Minibinder variants against gluconokinase

The target is gluconokinase from Actinomycetota: MITDTGAADTDASTGPPRHIVVMGVSGTGKTTVGKRVAAELGATFVEGDALHPKTNIDKMSAGHPLTDEDRAPWLAAIADEIRRIADAGGTSVTACSALRVTYRNQLRTGFPDLFFLHLQADYDTLLTRMTRRKHFMPPSLLQSQFDTLEELQTGEHGAGIQDVDGIDTVVAAALEALGVRR

The starting minibinder is: SEEERREEEQDIKNYLEYKEFLKEFRKMAAYMRKVDFGDYSPPEDEDEDYEELELDPEEREEYLEDAYEYFDFLANYNEDLMRRFARAERLLKQ

Every structure and every change in binding described here is a computed prediction, not a measurement.

1. The first candidate, p.Phe73Val, scores above the starting design. In binder helix 2, Phe73 lies against target Ser26, Met130, Met137, Leu141 and Leu142, whereas valine keeps only Met137 and Leu141. Fewer contacts give a better result, so the ring may be too bulky here, although binder Glu17, Arg33 and Asp39 also pick up contacts elsewhere. This becomes the reference, the best design so far, on which candidates are built until one outperforms it.

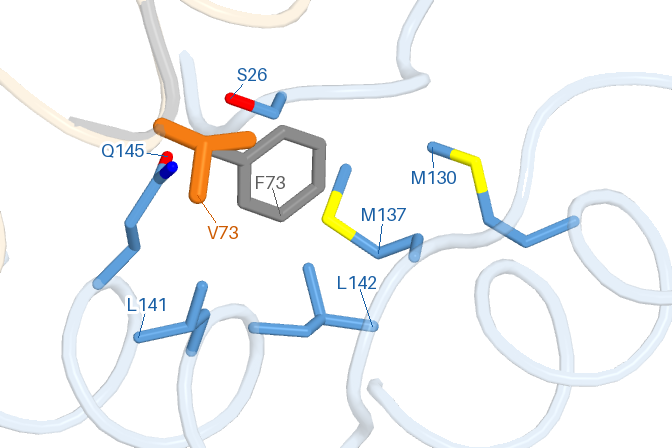
The p.Phe73Val site, with the old side chain in gray, the new one in orange, and target residues including Ser26, Met137 and Leu141 in blue. Only one of the repeated predictions is pictured each time, with dashes for its possible hydrogen bonds; the description keeps to bonds found in a majority of the models.

2. With p.Phe37Glu, predicted binding is essentially unchanged. The helix 1 phenylalanine rests on target Lys54 and Ile57, and glutamate replaces that packing with a salt bridge to Lys54. Binder Asp39 meanwhile loses its own bridge to that lysine, so one acid probably just stands in for another. The reference keeps Phe37.

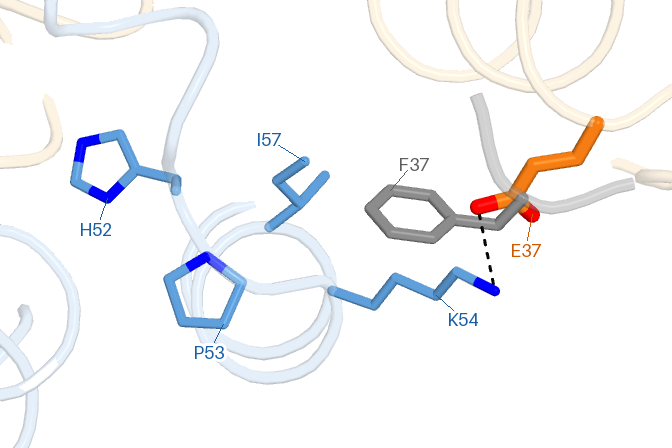
Mutation p.Phe37Glu beside target Lys54 and Ile57.

3. Also in helix 1, p.Leu22Phe scores level with the reference and is not kept. Leucine touches target Gly63, and the larger ring reaches Ser61 as well. However, binder Phe25 and Arg26 lose their packing against Ser61, and binder Tyr18 its hydrogen bond to the Gly63 backbone, which may cancel any benefit.

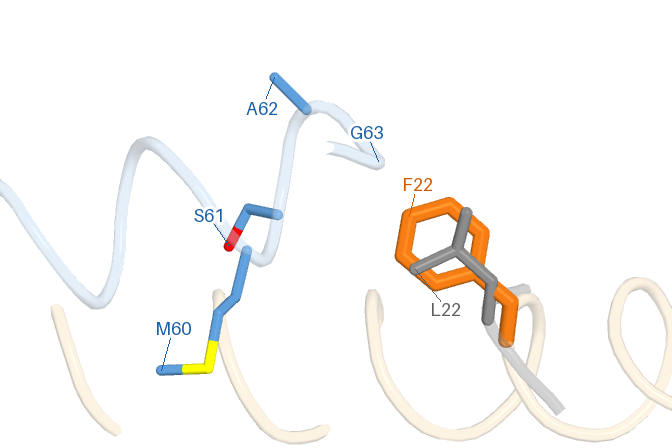
Mutation p.Leu22Phe with the target stretch from Met60 to Gly63.

4. The modelled interface improves with p.Tyr77Ile, which joins the reference. In the loop after binder helix 2, tyrosine contacts target Pro65 and Leu141, while isoleucine holds only Leu141 in this model. A compact aliphatic side chain may fit this hydrophobic spot more easily, but no new contact accounts for the gain.

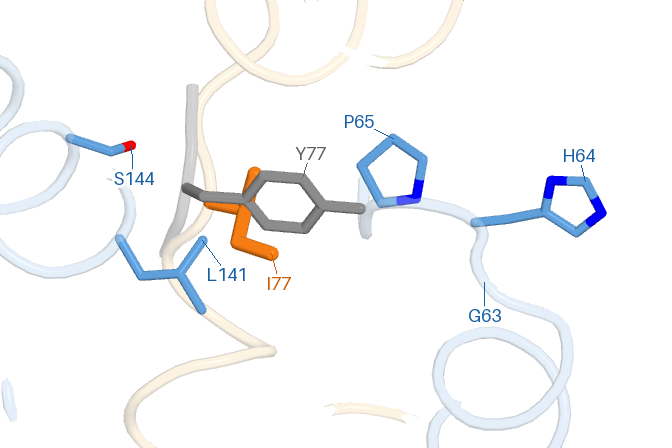
Mutation p.Tyr77Ile among target Pro65, Leu141 and Ser144.

5. Combining p.Phe37Trp, p.Glu69Leu and p.Leu81Phe brings a large predicted loss, and all are dropped. Binder residue 37 shifts from target Lys54 to Ile57. In helix 2, Glu69 only grazes target Met130 and His135, whereas leucine settles against Met130 and Arg133. In helix 3, Phe81 keeps the leucine's contacts with target Ser140 and Ser144 but loses Leu141. Giving up that hydrophobic contact, or removing an acid near an arginine, could be costly, but the effects cannot be separated.

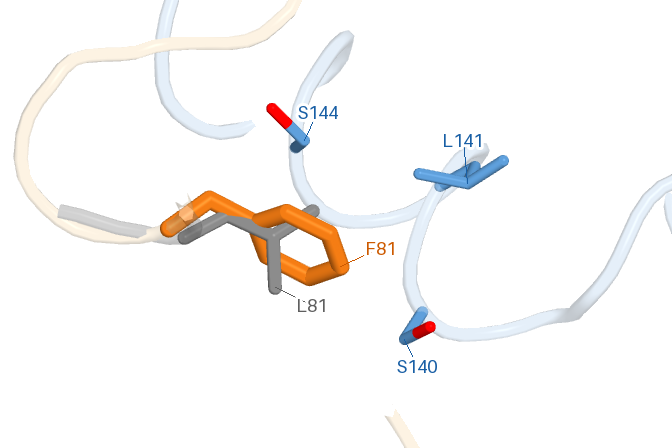
Mutation p.Leu81Phe with target Ser140, Leu141 and Ser144.

6. The candidate carrying p.Phe25Asp, p.Val73Ala and p.Asn78Thr underperforms in silico and is set aside. In helix 1, Phe25 covers target Met60 and Ser61, while aspartate hardly reaches Ser61. Binder Ala73 retains the valine's partners, target Met137 and Leu141. In the binder loop, Thr78 keeps a backbone hydrogen bond to target Ser144 but lacks the asparagine's side-chain bonds. Swapping a ring for a charge beside methionine is a plausible cause, though it is not tested alone.

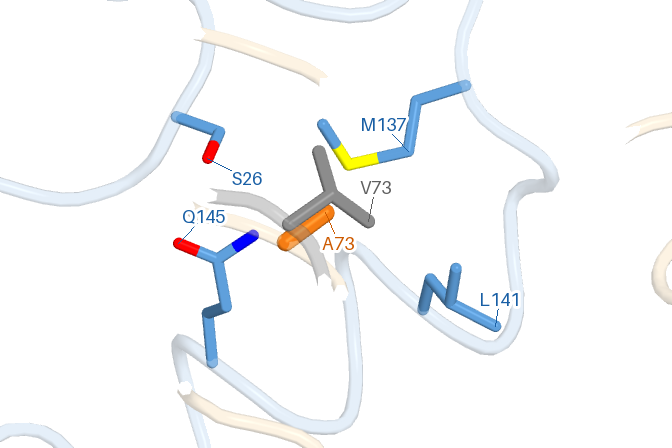
Mutation p.Val73Ala near target Ser26, Met137 and Leu141.

7. On its own, p.Asp66Glu is predicted to be tolerated, without advantage. Either acid on helix 2 lies against target His135 and hydrogen-bonds to it. The longer one gives up a salt bridge to target Lys134, suggesting that this bridge contributes little. Asp66 stays in the reference.

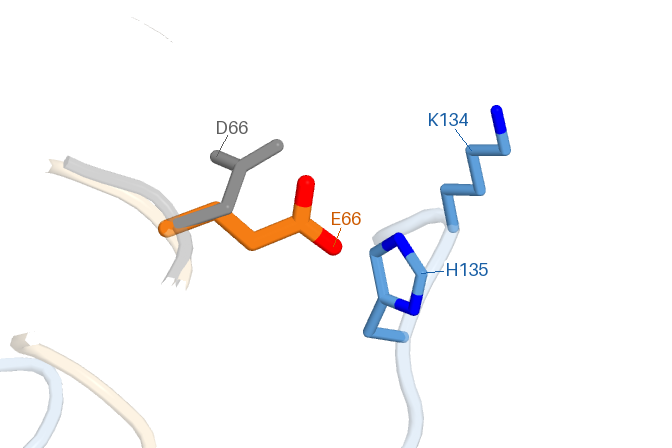
Mutation p.Asp66Glu next to target Lys134 and His135.

8. Together, p.Tyr18Asn, p.Met32Arg and p.Phe37Tyr, all in helix 1, score below the reference and are not retained. Binder Tyr18 bonds to the backbone of target Gly63 and leans on Leu141, while asparagine only skims Pro138 and Leu141. Binder Arg32 replaces a marginal contact with target Ile57 by hydrogen bonds to the Asp49 and Ala50 backbones. Binder Tyr37 stays on target Lys54 and adds a bond to the His52 backbone. These new bonds may not repay the loss of the ring at 18, though no single mutation can be blamed.

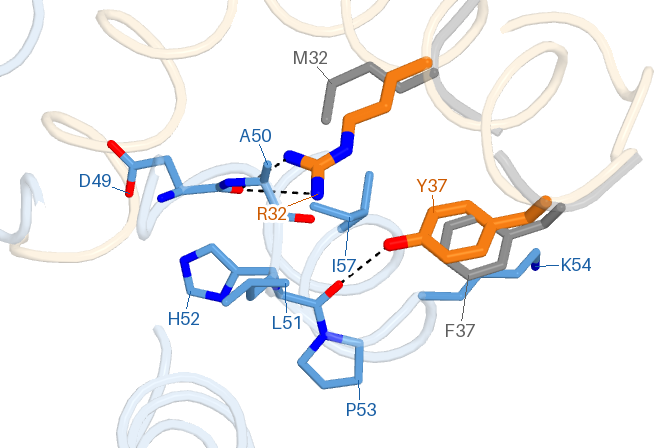
Mutations p.Phe37Tyr and p.Met32Arg with target Asp49, Ala50, His52 and Lys54.

9. A predicted gain follows from p.Asp66Glu, p.Phe71Ala and p.Asp72Ser in helix 2, and the trio is carried forward. Binder Glu66 still bonds to target His135. Binder Phe71 sits against target Asp49, His52, Ile57 and Met60, contacts that alanine largely abandons. Binder Asp72 bonds to target Ser26 and pairs with Lys30, but lies close to the like-charged Asp49; serine makes only light contact there. Since p.Asp66Glu alone is neutral, relief of crowding at 71 or repulsion at 72 is the likelier explanation, though neither is isolated.

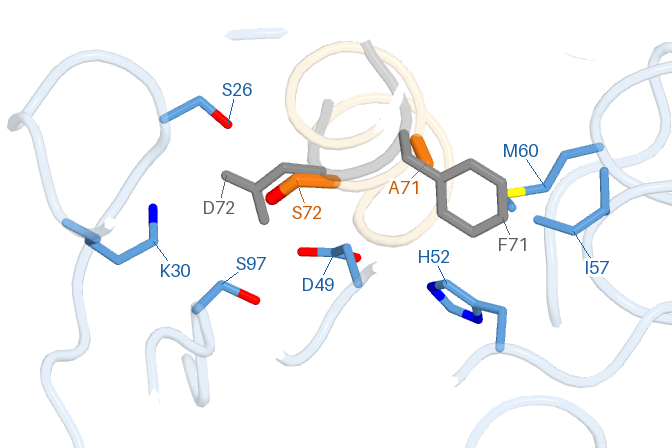
Mutations p.Asp72Ser and p.Phe71Ala with target Ser26, Lys30, Asp49 and Met60.

10. Introducing p.Glu24His makes no appreciable difference in silico. The helix 1 glutamate has no stable partner, and histidine reaches target Phe136. Binder Glu20 and Phe21 also meet Phe136, but Phe21 lets go of target Met137, so packing seems merely redistributed. The reference stands.

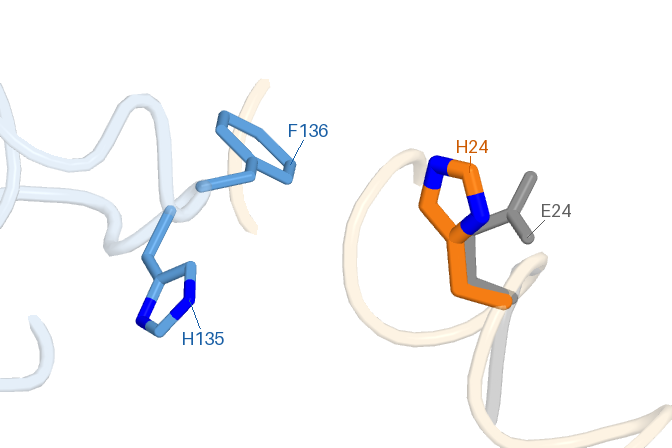
Mutation p.Glu24His beside target His135 and Phe136.

11. One helical turn earlier, p.Glu20Ala scores about the same as the reference and is not adopted. Neither side chain makes a lasting contact with the target, so there is presumably little to gain or lose.

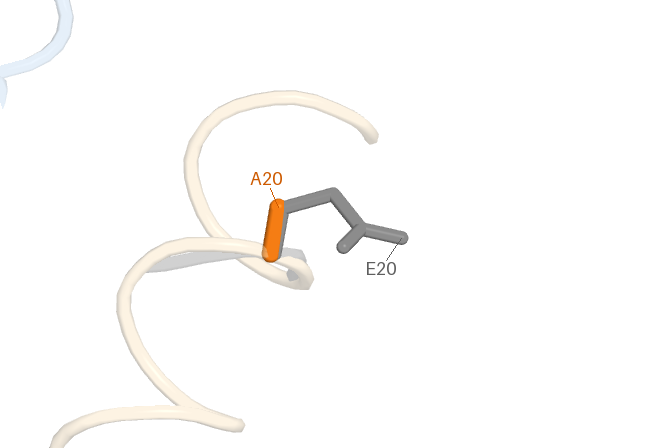
Mutation p.Glu20Ala, with no target residue near enough to draw.

12. The mutation p.Tyr70Lys is predicted to be neutral, leaving the reference as it is. The helix 2 tyrosine rests against target His135, which lysine scarcely reaches, and binder Ile77 loses contact with target Pro65 and Arg71. The ring at 70 appears dispensable in this background.

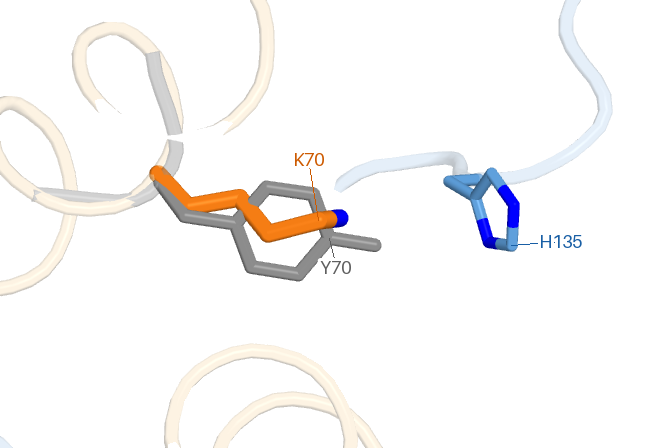
Mutation p.Tyr70Lys with target His135.

13. In the loop before helix 3, p.Asn78Pro scores on a par with the reference, which keeps asparagine. Binder Asn78 hydrogen-bonds to target Ser144 through both backbone and side chain. Proline has no hydrogen to donate and simply sits against that serine. The bonds apparently add little net benefit, perhaps because water can satisfy the same groups.

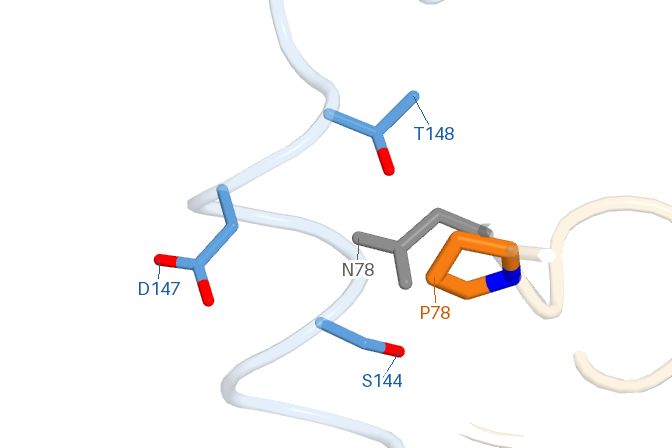
Mutation p.Asn78Pro near target Ser144, Asp147 and Thr148.

14. With p.Tyr18Phe, p.Phe21Tyr and p.Asn78Ser, the modelled interface neither improves nor deteriorates, and none is kept. Binder Phe18 loses the hydrogen bond to target Gly63 but touches both Gly63 and Leu141. Either ring at binder position 21 covers target Met137, Pro138 and Leu141, and binder Ser78 preserves part of the bonding to target Ser144. Read alongside candidate 8, this suggests that the ring at 18 matters more than its hydroxyl.

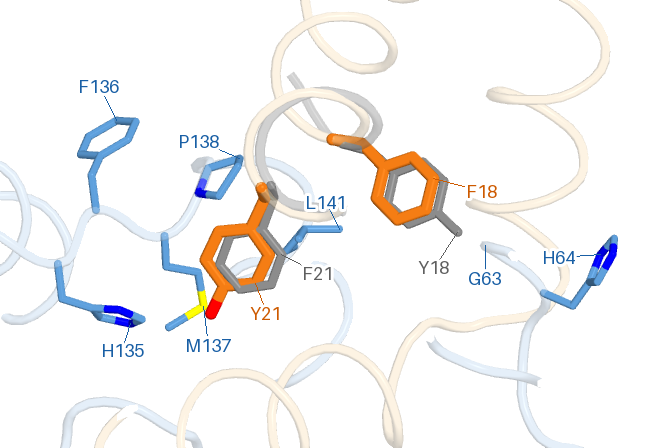
Mutations p.Phe21Tyr and p.Tyr18Phe with target Gly63, Met137, Pro138 and Leu141.

15. Taken alone, p.Phe21Tyr is predicted to be tolerated but does not displace the reference. Both helix 1 side chains lie on target Met137, Pro138 and Leu141, and the added hydroxyl finds no bonding partner on the target.

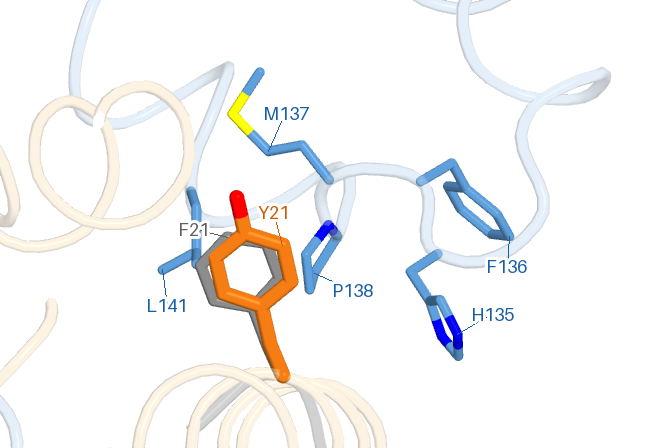
Mutation p.Phe21Tyr against target Met137, Pro138 and Leu141.

16. In helix 2, p.Leu74Lys yields neither a predicted gain nor a loss, so leucine stays. Lysine preserves the contact with target Met60, probably through its aliphatic stem, and also reaches Gly63 and bonds to the His64 backbone. Contacts lost by binder Phe21, Leu22 and Ile77 may offset these additions.

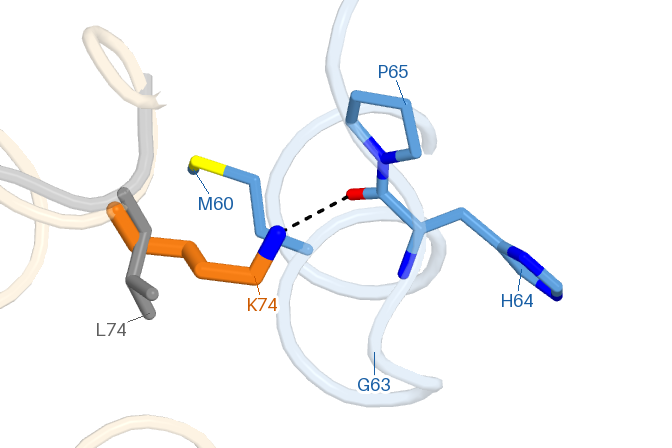
Mutation p.Leu74Lys with target Met60, Gly63 and His64.

17. The p.Asn14Ile candidate matches the reference in silico and is not taken up. Both helix 1 side chains touch target Ser140, a small polar residue that presumably offers little to a more hydrophobic partner.

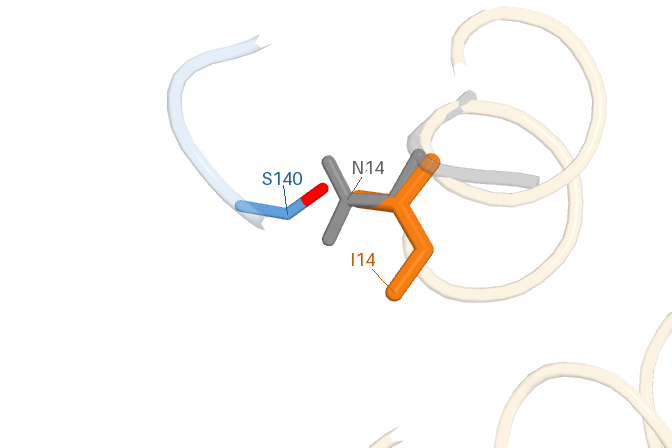
Mutation p.Asn14Ile beside target Ser140.

The best design overall is candidate 9, which carries p.Asp66Glu, p.Phe71Ala, p.Asp72Ser, p.Phe73Val and p.Tyr77Ile. It scores far above the start, and its interface is predicted with confidence.

Its sequence is: SEEERREEEQDIKNYLEYKEFLKEFRKMAAYMRKVDFGDYSPPEDEDEDYEELELDPEEREEYLEEAYEYASVLANINEDLMRRFARAERLLKQ

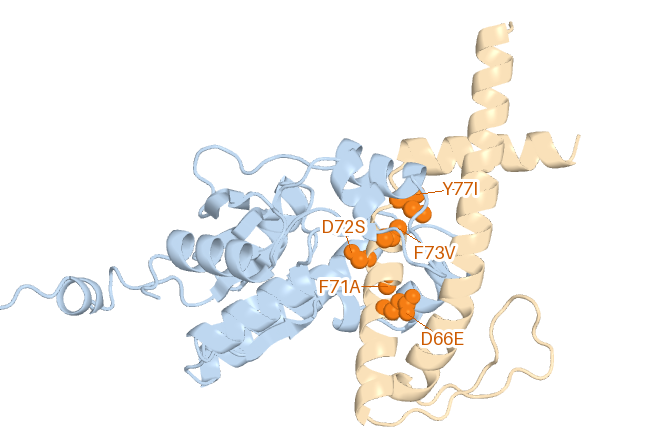
The final complex, with the target in pale blue, the binder in pale orange and the side chains that differ from the start as orange spheres.

Against this target, the predictions favor hydrophobic cover for Met137, Pro138 and Leu141, supplied by aromatic rings at binder positions 18 and 21 and compact aliphatic residues at 73, 77 and 81. Binder Phe25 and Leu74 cover target Met60, although lysine also serves at 74. Small, uncharged residues at binder positions 71 and 72, facing target Asp49, are favored when introduced together. Polar contacts with target Lys54, His135 and Ser144 complete the interface, but the binder residues facing them tolerate substitution, as do positions 14, 20 and 24.

The models argue against bulky rings at binder positions 73 and 77. More tentatively, because the evidence comes from combined mutations, they disfavor an acid at 72, small polar replacements for the rings at 18 and 25, and the combination of Trp37, Leu69 and Phe81. Overall, they favor trimming side chains in and just after helix 2 over adding contacts.